Engineer: The target is a cyclic nucleotide-binding/CBS domain-containing protein from Pseudonocardia, or possibly one domain of it.

Target sequence: MSATTTGPPRGPVPVRSVLRSPVGEVEWDRSLRDAARDLAADEIGVLLVVRRHSALGIVSERDLVAAVAAGLDPDDTIVEDAMTTEIVSVDVSAAVTTAAGVMLEAGIRHLLATRDGSPAGIVSIRDVLAAVLEEHGPGNDGNGDSPVPRGTGAA

Starting minibinder: SEEEYEELMKLADKAFEKFPEEAEEIYREYGYNPDEWSEEEKEEFKKEYKVPVMLELLKRLVKNL

Co-folded model of the target and the binder:
Amino acid sequence: MSATTTGPPRGPVPVRSVLRSPVGEVEWDRSLRDAARDLAADEIGVLLVVRRHSALGIVSERDLVAAVAAGLDPDDTIVEDAMTTEIVSVDVSAAVTTAAGVMLEAGIRHLLATRDGSPAGIVSIRDVLAAVLEEHGPGNDGNGDSPVPRGTGAA
Amino acid sequence: SEEEYEELMKLADKAFEKFPEEAEEIYREYGYNPDEWSEEEKEEFKKEYKVPVMLELLKRLVKNL
């Protein structure tokens, strides 16, 4: 394939090209109802839980659903008690293929993107996988989805 | 590049671990016919199509997200 195009360095597509910023934040001691209100306005569906600007965890729409299913009162439960404490992150310079692998391995739909260890944004599995497909996928050439090889070694 | 290919192979391993039945279905659509092949042919077919099958799996996952 000789479709190489000259321009900026053609390294792997980095996470920074698909991240969404700024990352929404909520203080650790706010109620789940406050977090739900913020999430309702948030396209991404996740907030970084902070205390004095230090990241403690991530609270998601799924965490809210789980809390309600567990019988927790959103007015009486603080986000720290319902959040996911393991923050999974990648550097903004990481390749989207690396981010995809991290997300699949951890079973998560959102990653925190960091620059020098500081929050820079959020990437979603949808955006990350779409970027992997755009970079490497055959489906954009219109030649169908699943060509069967001819002359396989079975002959 | 070789590093890029190795990363795609690692991604395929992770994707197939999480979605094994979906990956097998796609292999079958690619003409995987184990009853007609030697063990060597089966292995070469899987190596040849590991990345393409993974990319098709990702395509289907994106459509459902």
């Amino acid at each position: 394939m000789s479709a190489t195009t000259t321009g900026p360095p053609r390294g792997p597509v980095p996470v920074r090209s698909v991240l969404r910023s700024p990352v929404g934040e909520v203080e650790w001691d706010r109620s789940l109802r406050d977090a739900a209100r913020d999430l309702a306005a948030d396209e991404i569906g996740v907030l970084l839980v902070v205390r004095r600007h230090s990241a403690l965890g991530i609270v998601s729409e799924r965490d809210l659903v789980a809390a309600v299913a567990a019988g927790l009162d959103p007015d009486d439960t603080i986000v720290e008690d319902a959040m996911t404490t393991e923050i999974v992150s990648v550097d903004v310079s990481a390749a989207v293929t690396t981010a995809a692998g991290v997300m699949l391995e951890a079973g998560i739909r959102h990653l925190l993107a960091t620059r020098d260890g500081s929050p820079a944004g959020i990437v979603s599995i949808r955006d990350v996988l779409a970027a992997v497909l755009e970079e490497h996928g055959p489906g954009n050439d219109g030649n169908g989805d699943s060509p069967v090889p001819r002359g396989t070694g079975a002959a | 590049s070789e590093e890029e290919y190795e990363e795609l192979m690692k991604l395929a391993d992770k994707a197939f671990e999480k979605f094994p039945e979906e990956a097998e279905e796609i292999y079958r659509e690619y003409g995987y016919n184990p009853d007609e092949w030697s063990e060597e042919e089966k292995e070469e077919f899987k190596k040849e199509y590991k990345v393409p099958v993974m990319l098709e799996l990702l395509k289907r996952l994106v459509k459902n997200l």

Analyst: All structures and outcomes here are computed, with no lab measurement behind them.

Engineer: The first trial changes binder Ala15 to Ile. In the first helix, the alanine only grazes target Leu104. What happens?

Analyst: Predicted affinity is about the same, so Ala15 stays. Isoleucine packs against Leu104, while binder Leu11 gains target Val132 and binder Lys18 hydrogen-bonds to the Leu104 backbone, all without evident benefit.

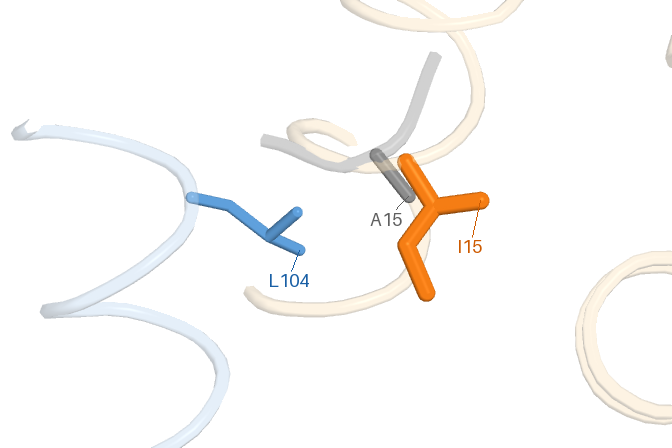
Ala15 to Ile beside target Leu104, with the old side chain gray, the new one orange and target residues blue. The close-ups each come from a single predicted structure, whose polar contacts are dashed; the text follows the consensus of the predictions, so the two can differ.

Engineer: What about binder Leu61 to Ala, in the third helix? The leucine hardly reaches target Leu129.

Analyst: Predicted affinity decreases sharply, and no reliable binding position emerges. So faint a contact hardly explains that; the leucine may support the binder's own fold.

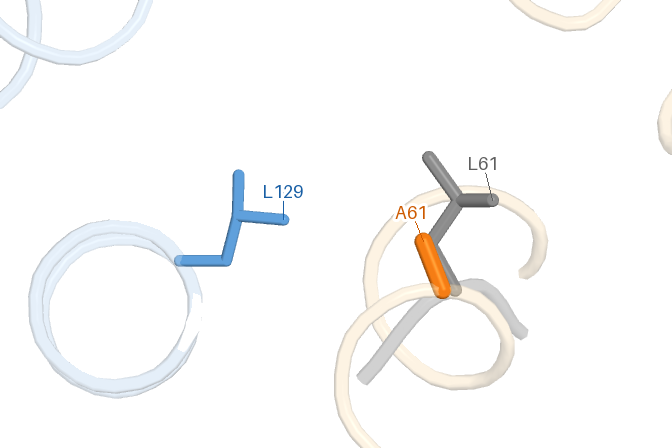
Leu61 to Ala, with target Leu129.

Engineer: Binder Glu4, in the first helix, rests on target His136 and near the like charge of Glu135. How does Glu4 to Leu fare?

Analyst: There is a large decrease in predicted affinity, with the binder's placement left uncertain. Removing a possible repulsion is not enough, perhaps because this helix end suits a polar side chain.

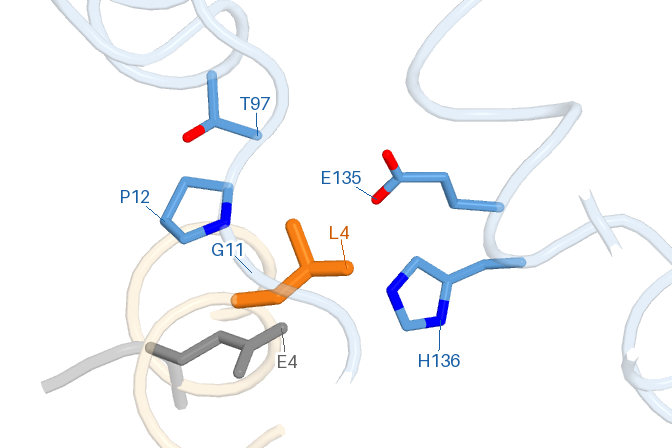
Glu4 to Leu, with target Pro12, Thr97, Glu135 and His136.

Engineer: And binder Glu41 to Gln? This third-helix glutamate has no consistent contact with the target.

Analyst: Predicted affinity decreases. Glutamine makes no lasting contact either, but the binder shifts and its Pro52 meets target Pro147. Any effect of the lost charge is probably indirect.

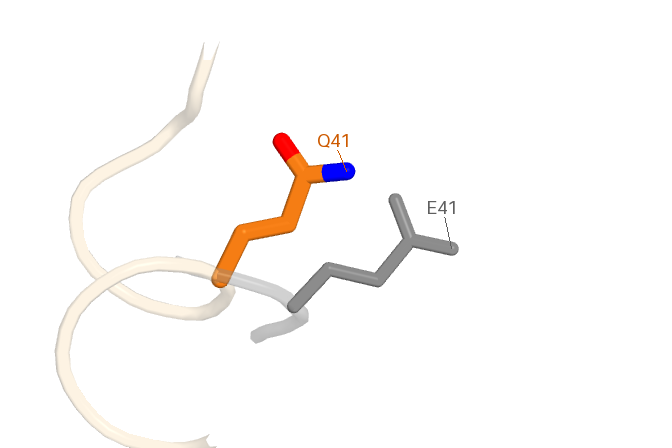
Glu41 to Gln, with the old binder laid onto the new pose and no target residue close enough to draw.

Engineer: Binder Glu56, in the same helix, also lacks a stable target contact. What does Glu56 to Asn do?

Analyst: It brings a steep decrease in predicted affinity and no trustworthy complex. The contacts offer no explanation, though asparagine favors helices less than glutamate does.

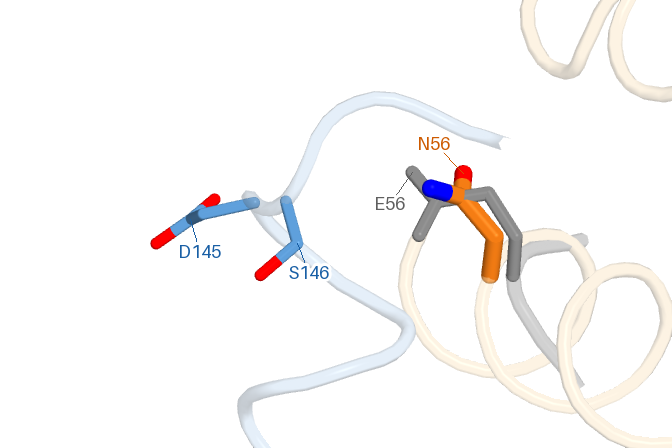
Glu56 to Asn, with target Asp145 and Ser146.

Engineer: We still have the starting design, then. What of binder Val51 to Ile, another third-helix position without regular target contact?

Analyst: Predicted affinity increases, and this becomes the best design so far. Isoleucine forms no persistent target contact either. Its extra carbon might improve packing within the binder, but that is a guess.

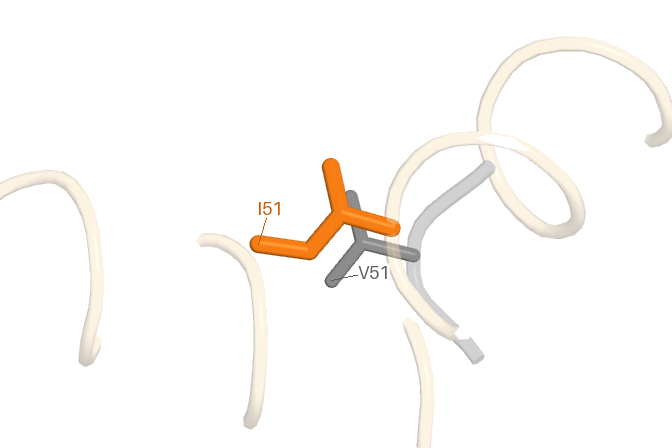
Val51 to Ile, with no target residue near enough to show.

Engineer: With Ile51 in place, the next trial is binder Lys18 to Leu. This first-helix lysine lies against target Leu104 and Glu105 and hydrogen-bonds to the Glu105 backbone.

Analyst: Predicted affinity decreases greatly, so lysine stays. Leucine touches both residues, but its side chain has no charge and cannot hydrogen-bond, probably a poorer match beside a glutamate. Elsewhere, binder Pro52 gains target Pro147, and binder Leu65 trades packing on target Arg126 for Arg109.

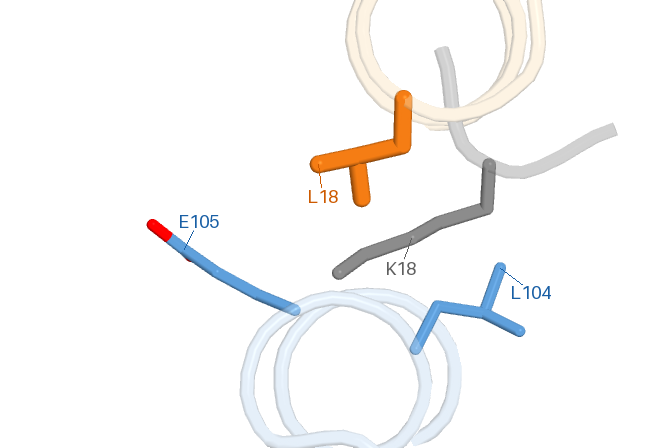
Lys18 to Leu, with target Leu104 and Glu105.

Engineer: How about binder Lys59 to Arg? The lysine leans from the third helix onto target Leu133.

Analyst: An increase in predicted affinity makes this the best design so far. Arginine keeps the positive charge and the Leu133 contact, and its broader tip may fit better, though no new contact accounts for the gain. Binder Lys18 loses its hydrogen bond to target Glu105, so that bond alone seems dispensable.

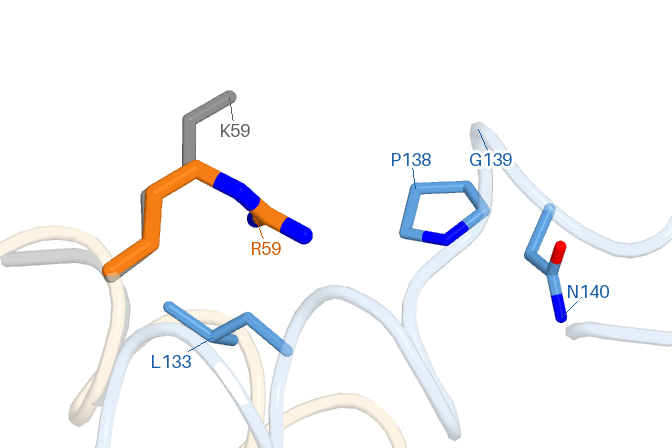
Lys59 to Arg, with target Leu133, Pro138, Gly139 and Asn140.

Engineer: Carrying Ile51 and Arg59, what follows from binder Leu8 to Ala? The leucine, in the first helix, covers target His136.

Analyst: Predicted affinity decreases markedly, and the binder has no dependable placement. A methyl group is probably too short to cover the histidine ring.

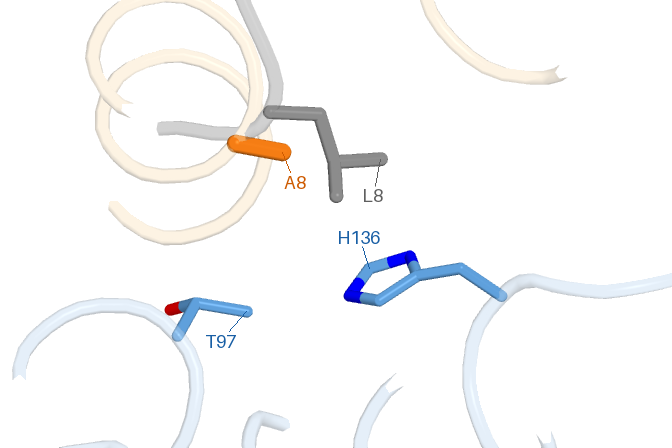
Leu8 to Ala, with target Thr97 and His136.

Engineer: One turn along, binder Leu11 sits against target Thr97 and Ala100. What about Leu11 to Glu?

Analyst: The decrease in predicted affinity is large, and the complex becomes uncertain. Glutamate likely loses the leucine's fit and puts a charge on a mostly nonpolar patch.

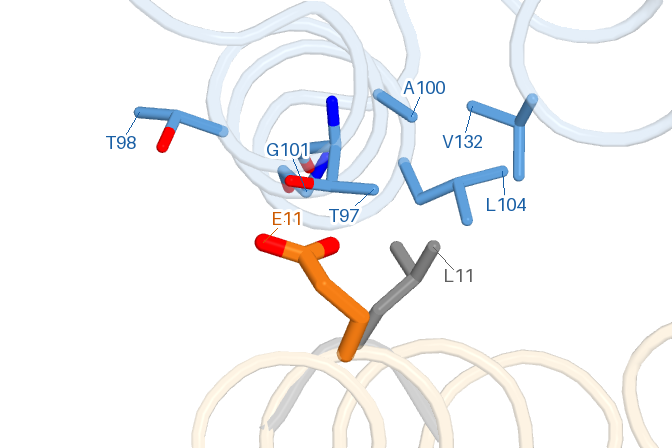
Leu11 to Glu, laid onto the earlier design's pose, with target Thr97, Ala100, Leu104 and Val132.

Engineer: Binder Phe19, in the loop after the first helix, just brushes target Leu104. How does Phe19 to Ile turn out?

Analyst: Predicted affinity decreases steeply, with no convincing bound arrangement. That light touch explains little, so the ring may instead brace the turn between the binder's helices.

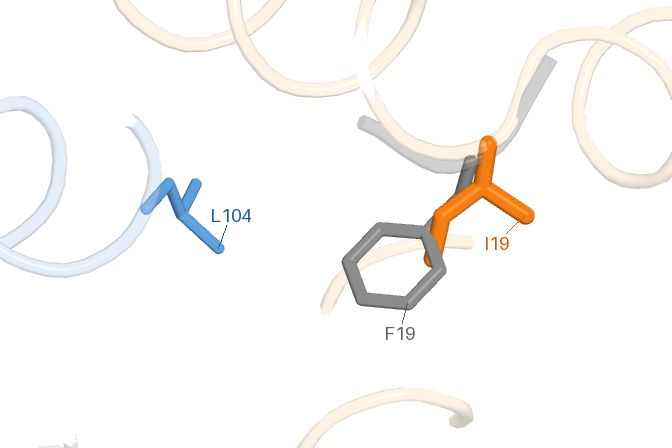
Phe19 to Ile, with target Leu104.

Engineer: And binder Leu58 to Trp? From the third helix, the leucine packs against target Leu129 and Leu133.

Analyst: Here predicted affinity decreases heavily, and the binder's position is unresolved. Tryptophan is hydrophobic too, but probably too bulky for the space beside those leucines.

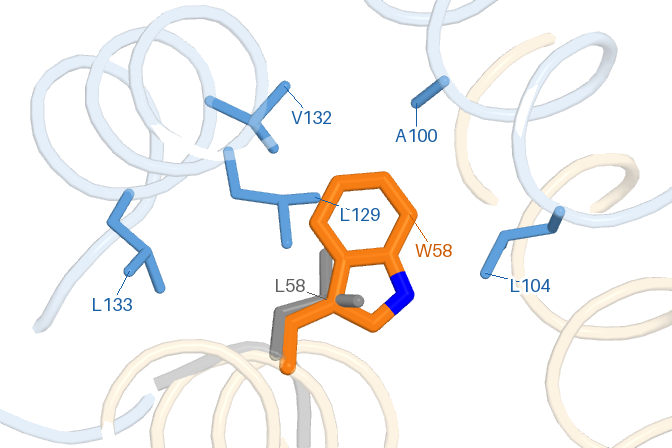
Leu58 to Trp, with target Ala100, Leu104, Leu129, Val132 and Leu133.

Engineer: A turn farther on, binder Val62 touches target Leu129. What does Val62 to Leu give?

Analyst: Predicted affinity increases, so Leu62 joins the best design so far. It reaches target Arg126 and Ala130 as well as Leu129, suggesting that it fills space valine leaves open. Binder Lys18 also regains its hydrogen bond to target Glu105, binder Phe45 meets target Arg150, and binder Tyr49 hydrogen-bonds to the backbone of target Val148.

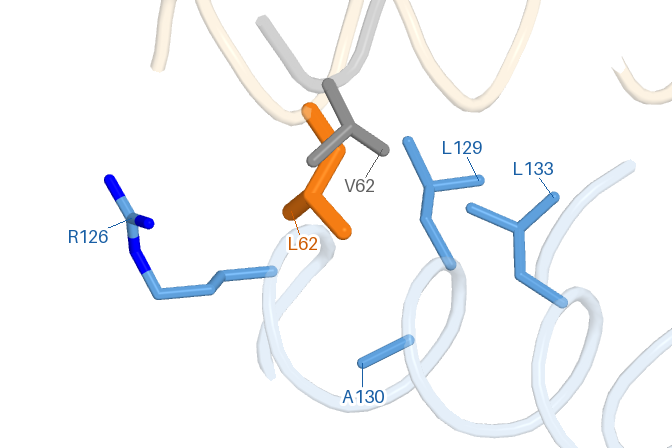
Val62 to Leu, with target Arg126, Leu129, Ala130 and Leu133.

Engineer: On that design, what about binder Glu7 to Gln? The glutamate, in the first helix, hydrogen-bonds to target Thr98.

Analyst: Predicted affinity is essentially unchanged, and Glu7 remains. Glutamine bonds to target Thr97 instead, so one polar contact apparently substitutes for another.

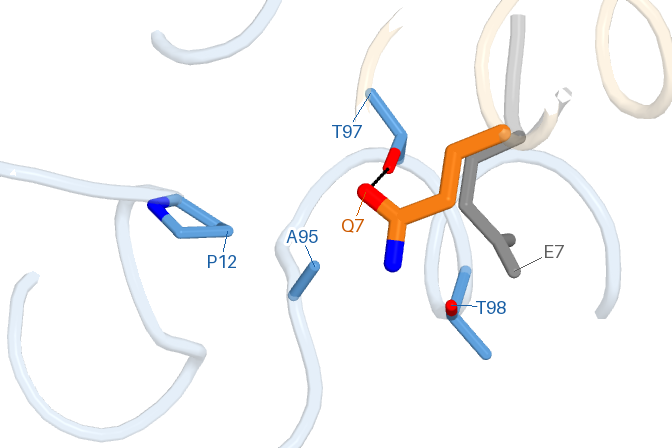
Glu7 to Gln, with target Pro12, Ala95, Thr97 and Thr98.

Engineer: Binder Glu21, in the second helix, makes no sustained target contact. What comes of Glu21 to Asp?

Analyst: Predicted affinity holds about level, so the change is not kept. Aspartate preserves the charge and also stays clear of the target, which may be why it matters little.

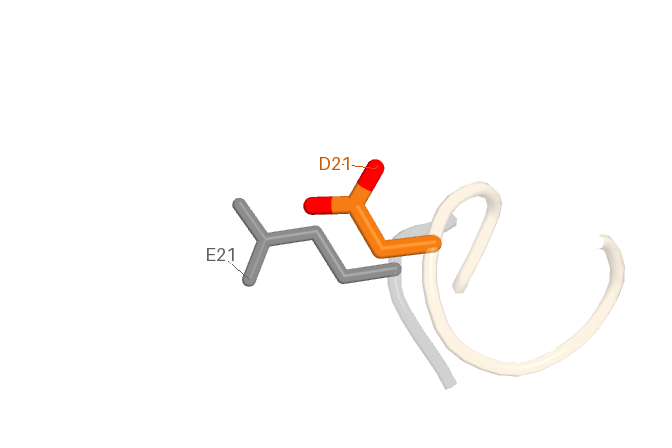
Glu21 to Asp, with no target residue within drawing range.

Engineer: What about binder Tyr49 to Asp? This third-helix tyrosine lies along target Pro147, Val148 and Pro149, hydrogen-bonding to the backbone at Val148 and Arg150.

Analyst: Predicted affinity decreases by a wide margin. Aspartate holds none of those contacts, probably lacking both the reach and the flat ring that suits prolines. Binder Tyr30 replaces Phe45 against target Arg150, and binder Glu4 meets target His136, without making up the loss.

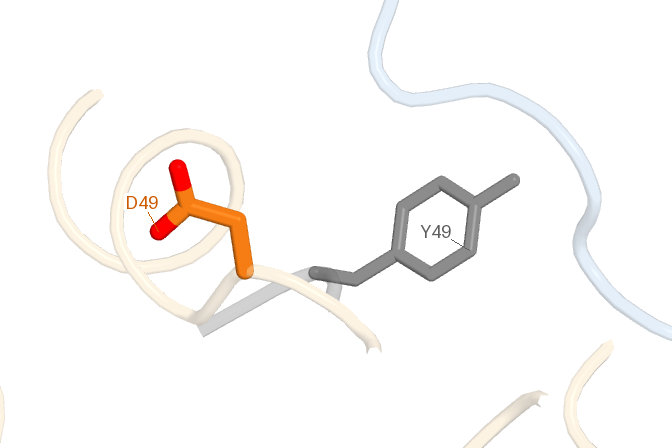
Tyr49 to Asp, with the old binder laid onto the new pose and no target residue close enough to show.

Engineer: And binder Leu11 to Ile, where the leucine touches target Thr97 and Ala100?

Analyst: A large decrease in predicted affinity follows. Isoleucine keeps Thr97 but loses Ala100, while binder Phe45 and Leu65 lose target Arg150 and Ile125, respectively. Taken with the glutamate result, this suggests the site needs leucine's shape as well as its hydrophobicity.

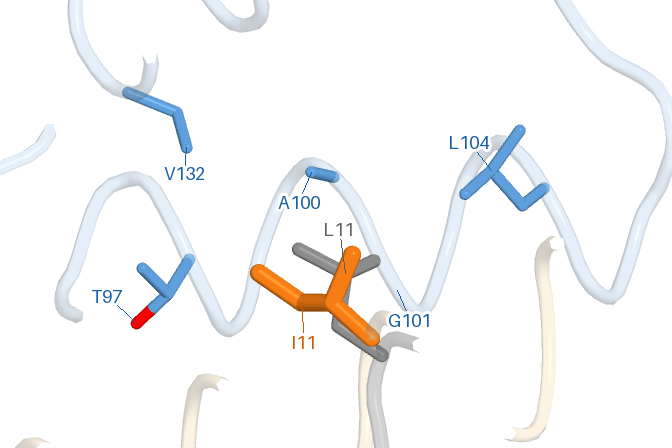
Leu11 to Ile, with target Thr97, Ala100, Gly101, Leu104 and Val132.

Engineer: Which design is best overall?

Analyst: The one combining Val51 to Ile, Lys59 to Arg and Val62 to Leu. Its predicted affinity increases greatly over the start, and its modelled interface is confident.

Final sequence: SEEEYEELMKLADKAFEKFPEEAEEIYREYGYNPDEWSEEEKEEFKKEYKIPVMLELLRRLLKNL

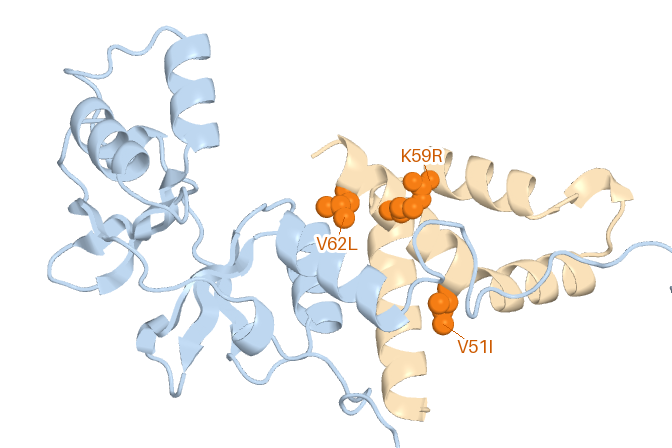
The final complex, with the target pale blue, the binder pale orange and the changed side chains as orange spheres.

Engineer: What does this target want from a binder?

Analyst: The predictions favor medium-sized hydrophobic side chains against its helices: binder Leu8 and Leu55 at target His136, Leu11 at Thr97 and Ala100, and Leu58, Leu62 and Leu65 along the stretch from Ile125 to Leu133. Binder Arg59 is preferred to lysine beside target Leu133.

Around these, they favor lysine at binder position 18 near target Glu105, a polar residue at 7, and tyrosine at 49 along the target's proline-rich loop. Binder Lys14 forms a salt bridge with target Glu105, though, like Leu55 and Leu65, it is never varied.

They disfavor shrinking Leu8, enlarging Leu58 to tryptophan, charging or reshaping Leu11, putting aspartate at 49, and putting leucine at 4 or 18. They also favor keeping binder Phe19, Glu41, Ile51, Glu56 and Leu61, which appear to matter despite little or no target contact.